User: The target is the protein component of ribonuclease P from a Clostridiales bacterium: MQQQYRIRKNGHFRFVYRRGKHASGKLIRLHYVKARRIQVGFSVSRQVGGAVTRNLVKRRLRESFRHLIPDVKGGHYVFTANPASALASYQELSNQMRALLSRVDALKGAP

The starting binder is a nanobody: DVQLVESGGGLVQPGGSLRLSCAASESIFSGKNMAWYRQGPGEQRELVAVIADEGSADYADSVKGRFTISRDNAKNMVYLLMSNLRPEDTAVYYCNRLSGSPWGQGTQVTVSS

Folding the sequences together gives this model.
Amino acid sequence: MQQQYRIRKNGHFRFVYRRGKHASGKLIRLHYVKARRIQVGFSVSRQVGGAVTRNLVKRRLRESFRHLIPDVKGGHYVFTANPASALASYQELSNQMRALLSRVDALKGAP
Amino acid sequence: DVQLVESGGGLVQPGGSLRLSCAASESIFSGKNMAWYRQGPGEQRELVAVIADEGSADYADSVKGRFTISRDNAKNMVYLLMSNLRPEDTAVYYCNRLSGSPWGQGTQVTVSS
């Protein structure tokens, strides 16, 4: 994922958590705040597994979102992985990510 | 039915390289995160590297920069390219889906001076 889309500061994460719309699924949770530029952060709890597993899950979240960037509205996105995400296929994770984006009205409007 | 077959191990000098291969059945491999583990003498099995079905990878700190995991989804194969090998890399190496069972026989890697 290109560095220009990454949220890096803890204060920015907390802002999105407090002010955003949110949706939850079995694998991941999403918080979203509308804004002009796309920025995204990924959080993986320690209950997902050890460092190697958590880093894999984080990279998979990044890859899943990277493919959706053309389809999403501007805004700040925070994805949080639940423990089940470590066992999910890429397709399952990508499908849930798209569903959560729809639930918070973050997909570019297609009729 | 054969589930997992690791190969490519052997005896190598410190600083040497080896490429491990893993043939997995479709049911273990397809759509799954795959991993290499290793177990040294008297040690617990430890996770060495993982690769997601789309190709994202991560590594244990002890092998970062020296090992590369890869996969061929068309052939249900996982590979581990090991370079700059050290005596502490001596172990039986196993592949599996992440957090999976059962285990294959593994392949022995011995790094000795």

Which site are we looking at?

Expert: The target's Val52, Thr53, Asn55, Leu56, Arg59 and Arg60 form one helical stretch. Its Ala86, Leu87 and Tyr90 are also helical, with Ala88 and Ser89 in a loop. Numbering is sequential along each chain, not by an antibody scheme. All structures and binding effects here are computed, and none is measured.

User: Every swap is in the nanobody and builds on the current lead, initially the starting design. What does Asp53Ser in CDR2 do?

Expert: The starting design has no reliable pose, so Asp53 has no partners to name. Predicted affinity decreases, and the serine version has no dependable placement either, leaving the loss unexplained.

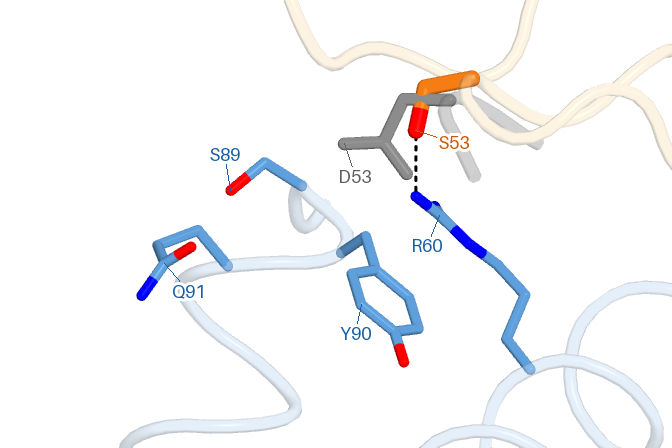
Asp53Ser with target Arg60, Ser89 and Tyr90; close-ups show the old side chain in gray, the new one in orange and target residues in blue. Throughout, dashed lines are the polar contacts of just the one model drawn; the text counts only contacts that most of the models share.

User: What about Ile51Phe, Ala52Ile and Asp53Glu together?

Expert: These CDR2 residues have no established contacts. Enlarging all three is predicted to impair binding. The pose stays uncertain, and no single swap can be blamed.

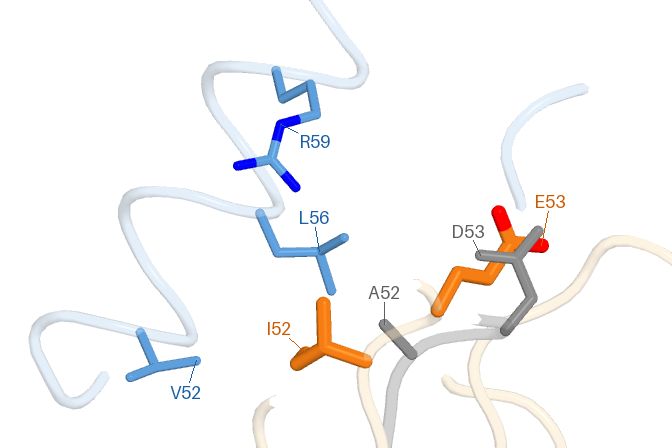
Asp53Glu and Ala52Ile, designs superimposed, with target Val52, Leu56 and Arg59.

User: And Glu54Phe?

Expert: This trades a CDR2 acid, its partners unknown, for an aromatic ring. Predicted affinity decreases, with no trustworthy structure to say why.

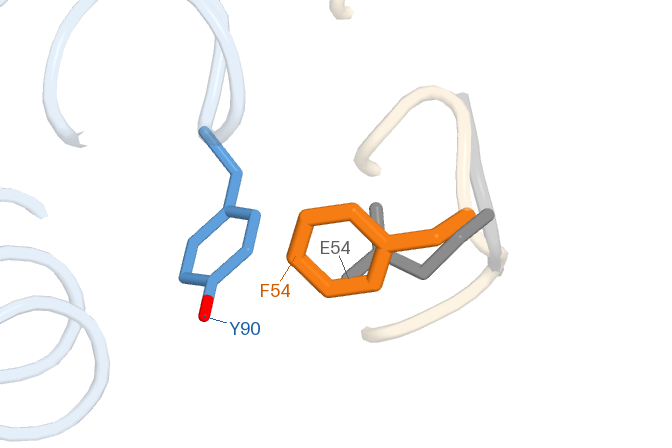
Glu54Phe, designs superimposed, with target Tyr90.

User: How does Ile51Trp fare?

Expert: Ile51, so far unplaced against the target, becomes much bulkier. The swap is predicted to impair binding, and the docking remains too uncertain to interpret.

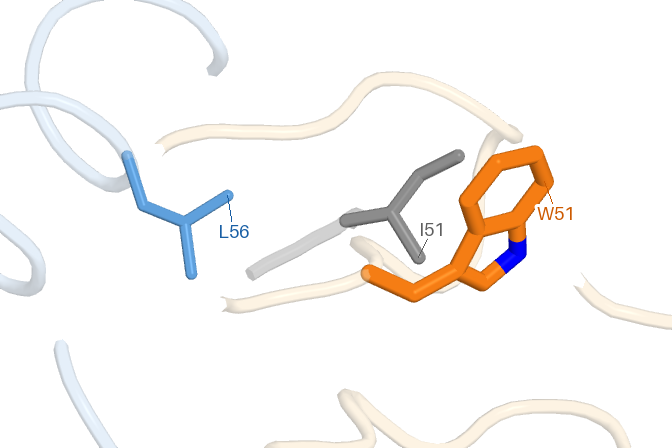
Ile51Trp with target Leu56.

User: What happens with Gly31Pro in CDR1?

Expert: A flexible glycine with no known contacts becomes a rigid proline. Predicted affinity decreases. Proline restricts the backbone, but without a credible pose the cause is unclear.

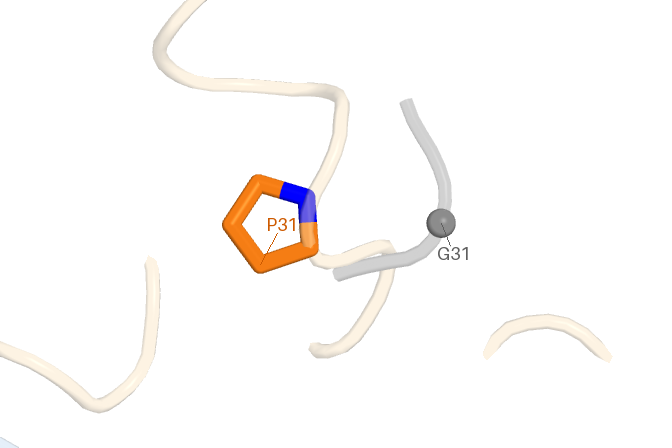
Gly31Pro, designs superimposed, with no target residue near enough to draw.

User: And Val50Phe, Asp58Pro and Tyr59Glu in one step?

Expert: None of these CDR2 residues has a defined partner yet. Together the swaps are predicted to impair binding, again without interpretable contacts. The starting design is still the current lead.

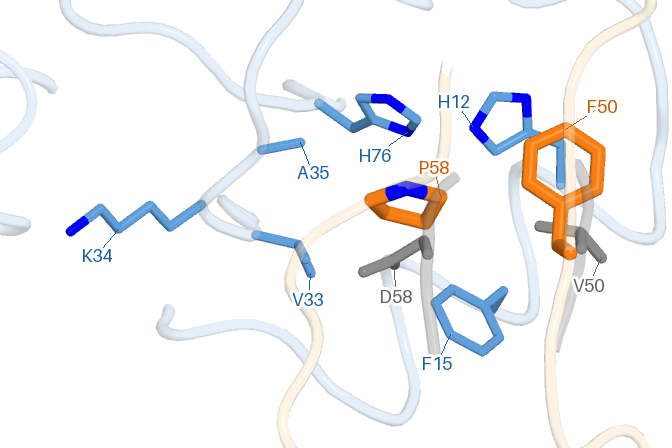
Asp58Pro and Val50Phe, designs superimposed, with target residues including His12, Phe15 and Val33.

User: What does Asn33Pro do?

Expert: Asn33 is a polar CDR1 residue with no assignable contacts. Predicted affinity increases greatly, and this design becomes the current lead. A credible pose now emerges, with Pro33 resting against target Leu87 and the acids of CDR2 paired with target Arg59 and Arg60. A nonpolar ring probably suits the leucine surface better than an amide, which gives up favorable interactions with water when buried.

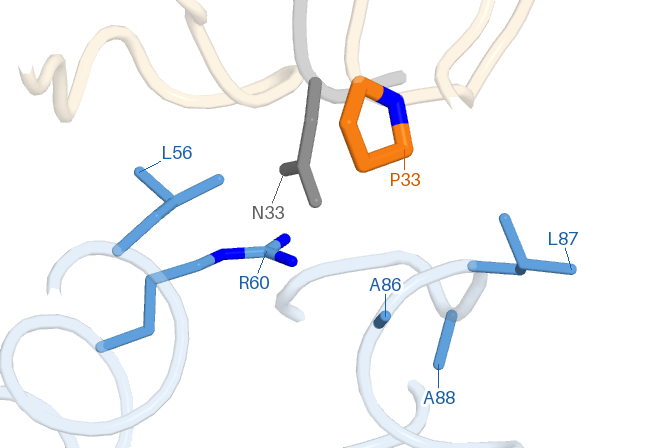
Asn33Pro with target Leu56, Arg60, Ala86 and Leu87.

User: With Pro33 in place, what about Asp58Tyr?

Expert: Asp58 packs against and hydrogen-bonds to target Asn55, and forms a salt bridge with target Arg59. Tyrosine is predicted to impair binding severely. The pose becomes unreliable, plausibly because a large neutral ring cannot replace the charge pairing.

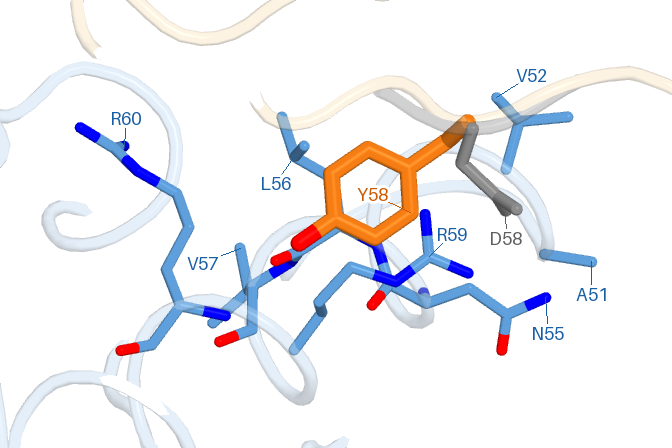
Asp58Tyr, designs superimposed, with target Asn55, Leu56 and Arg59.

User: And Asp58His?

Expert: The same links to target Asn55 and Arg59 are at stake. Predicted affinity decreases sharply, and no clear pose remains. Histidine can hydrogen-bond but offers no negative charge, which suggests that polarity alone is not enough here.

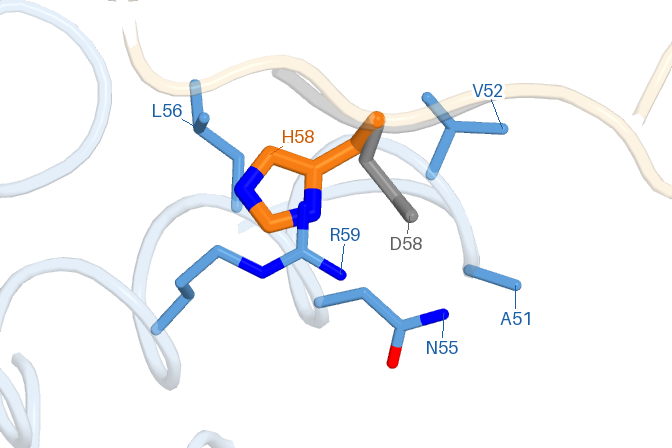
Asp58His, designs superimposed, with target Val52, Asn55 and Arg59.

User: What does Glu54Phe do in this background?

Expert: Glu54 now forms a salt bridge with target Arg60 and lies against target Tyr90. The decrease in predicted affinity is large, and the placement turns uncertain. Phenylalanine could in principle pack against tyrosine, but that apparently cannot make up for the missing acid.

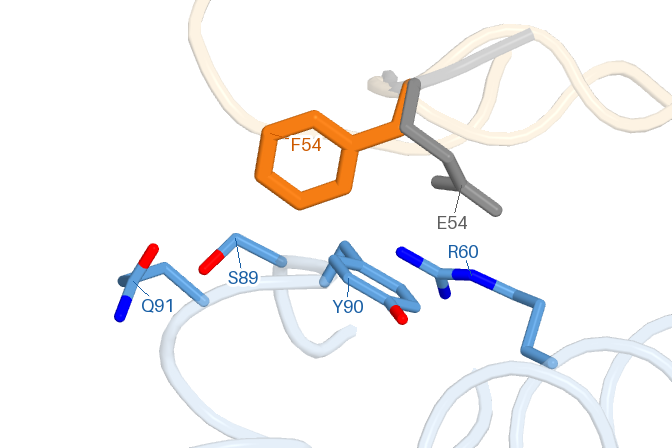
Glu54Phe, designs superimposed, with target Arg60, Ser89 and Tyr90.

User: How about Gly31Tyr, Lys32Val and Leu98Ile together?

Expert: In CDR1, Gly31 grazes target Ser89 and Lys32 grazes target Leu87, while Leu98 in CDR3 sits against target Ala86. The combination is predicted to impair binding greatly, leaving no dependable pose. Added bulk or altered branching might disturb the fit, but the swaps' effects cannot be separated.

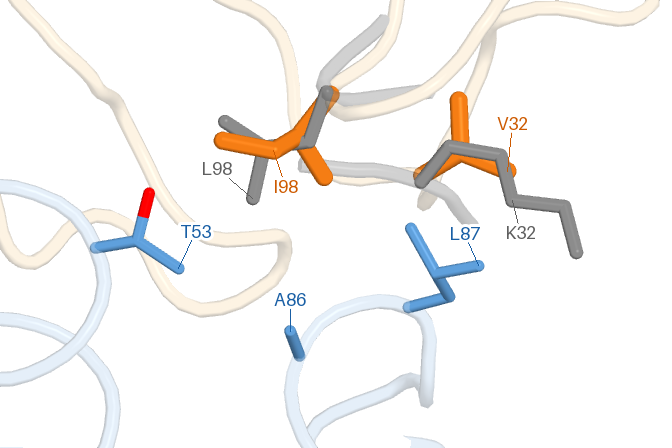
Leu98Ile and Lys32Val, designs superimposed, with target Thr53, Ala86 and Leu87.

User: And Asp53Ser on the current lead?

Expert: Asp53 forms a salt bridge with target Arg60, packs against Ser89 and hydrogen-bonds to the backbone of Tyr90. Predicted affinity decreases, and the pose is no longer secure. Serine is shorter and neutral, so it probably cannot link these two parts of the target.

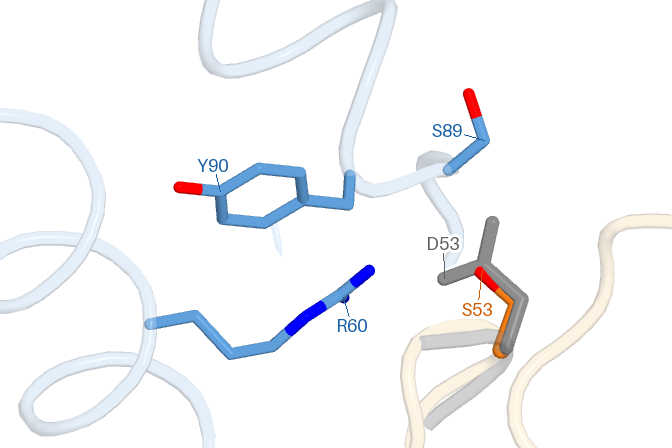
Asp53Ser, designs superimposed, with target Arg60, Ser89 and Tyr90.

User: What does Tyr59Asn do?

Expert: The binder's Tyr59 only brushes target Val52. The swap is predicted to impair binding greatly, and the docking becomes doubtful. So light a contact does not explain this; the ring may support the nanobody's own structure.

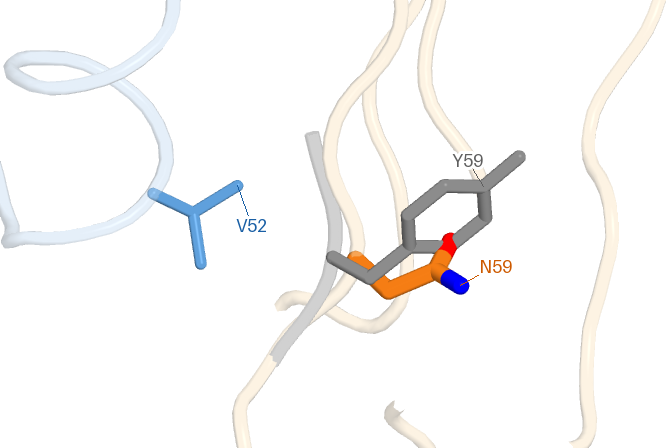
Tyr59Asn, designs superimposed, with target Val52.

User: What about Asp58Glu?

Expert: Asp58 again starts with its hydrogen bond and packing at target Asn55 and its salt bridge to target Arg59. Predicted affinity increases, so Glu58 joins Pro33 in the current lead.

Glutamate keeps the salt bridge and packs against both Asn55 and Leu56 of the target, while binder Ser56 now leans on target Arg59. The hydrogen bond to Asn55 disappears, as does one from binder Ala57's backbone to Arg59. The extra methylene likely adds enough packing to outweigh those losses while preserving the charge that tyrosine and histidine lack.

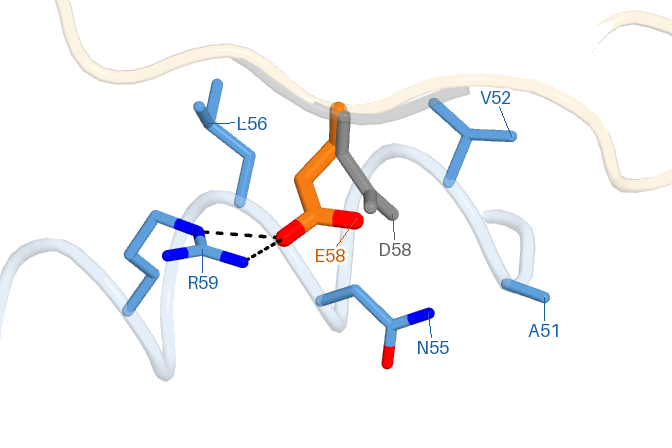
Asp58Glu with target Val52, Asn55, Leu56 and Arg59.

User: And Glu54Val?

Expert: Glu54 now packs against target Arg60 and Tyr90, and keeps its salt bridge to Arg60. Predicted affinity decreases steeply. Valine still touches Tyr90 but loses Arg60 altogether. Taken with the phenylalanine result, this suggests that hydrophobic contact cannot substitute for the charge pair.

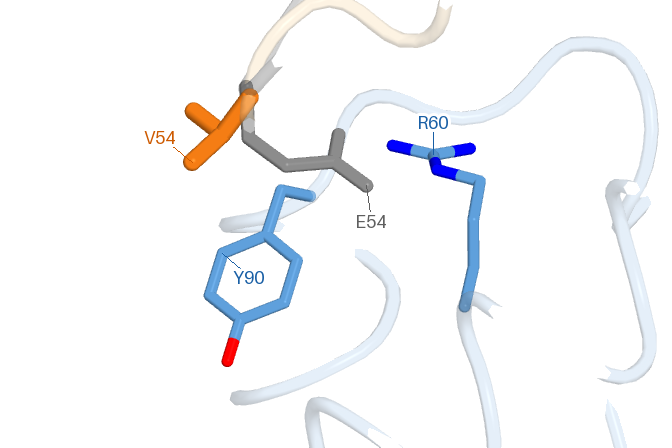
Glu54Val with target Arg60 and Tyr90.

User: What happens with Ala52Gln, Ala57Tyr and Glu58Phe?

Expert: Binder Ala52 nestles against target Arg60, and Ala57 lightly touches target Leu56 and Arg59. Glu58 has its salt bridge to Arg59 and packs against Asn55 and Leu56. This step is predicted to impair binding severely, and no convincing pose survives. Losing the acid at 58 fits the earlier pattern, though crowding at either alanine could also contribute.

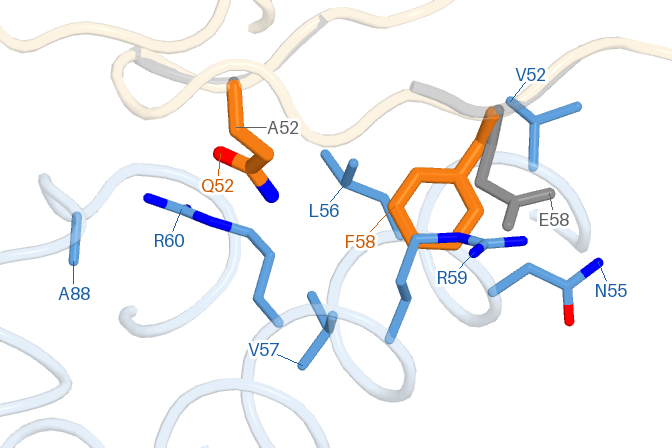
Glu58Phe and Ala52Gln, designs superimposed, with target Asn55, Leu56, Arg59 and Arg60.

User: And Pro33Val, Ser56Thr and Ala57Lys?

Expert: Pro33 rests on target Leu87, Ser56 on target Arg59, and Ala57 skims target Leu56 and Arg59. The combination is predicted to improve binding and becomes the current lead.

Val33 packs against target Leu56, while binder Leu98 picks up Leu87. Thr56 contacts target Leu56, Arg59 and Arg60, and position 57, now lysine, regains its backbone hydrogen bond to Arg59. Closer packing around the target's leucines is a plausible reason, but no swap is tested alone, and nothing shows that the lysine's charge helps.

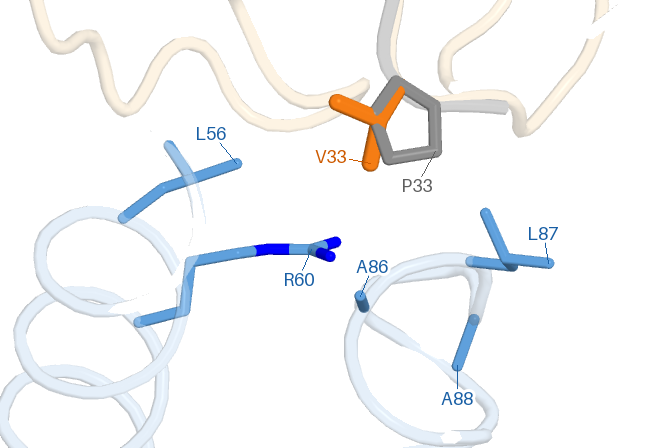
Pro33Val with target Leu56, Arg60, Ala86 and Leu87.

User: Which design is best overall?

Expert: That last one, which differs from the start by Asn33Val, Ser56Thr, Ala57Lys and Asp58Glu. Its predicted affinity is far higher, and its interface is modelled with confidence.

Its sequence is: DVQLVESGGGLVQPGGSLRLSCAASESIFSGKVMAWYRQGPGEQRELVAVIADEGTKEYADSVKGRFTISRDNAKNMVYLLMSNLRPEDTAVYYCNRLSGSPWGQGTQVTVSS

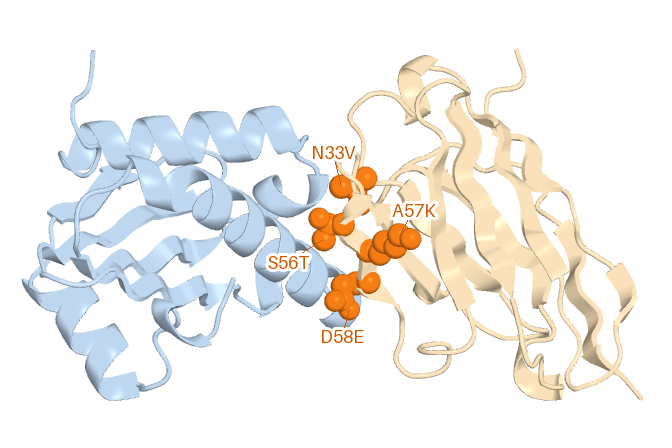
The final complex, with the target in pale blue, the binder in pale orange and side chains that differ from the start as orange spheres.

User: What does this target want from a binder?

Expert: The predictions favor acids facing its arginines, with nonpolar packing alongside. CDR2 carries most of the interface: Asp53 and Glu54 pair with target Arg60 and also reach Tyr90, while position 58 pairs with target Arg59, preferably through glutamate. Binder Ala52 and Thr56 fit against Arg60, and the backbone at 57 hydrogen-bonds to Arg59.

At binder position 33, the predictions favor a compact nonpolar residue, proline or valine, near the target's leucines. Framework Leu47 and CDR2 Val50 cover target Val52, Val50 also meets Leu56, and CDR3 Leu98 covers Ala86 and Leu87, though none of these three is varied alone.

The predictions argue against neutral replacements for the acids at binder positions 53, 54 and 58, whether small or aromatic. They also disfavor trading Tyr59 for asparagine, however little it touches the target.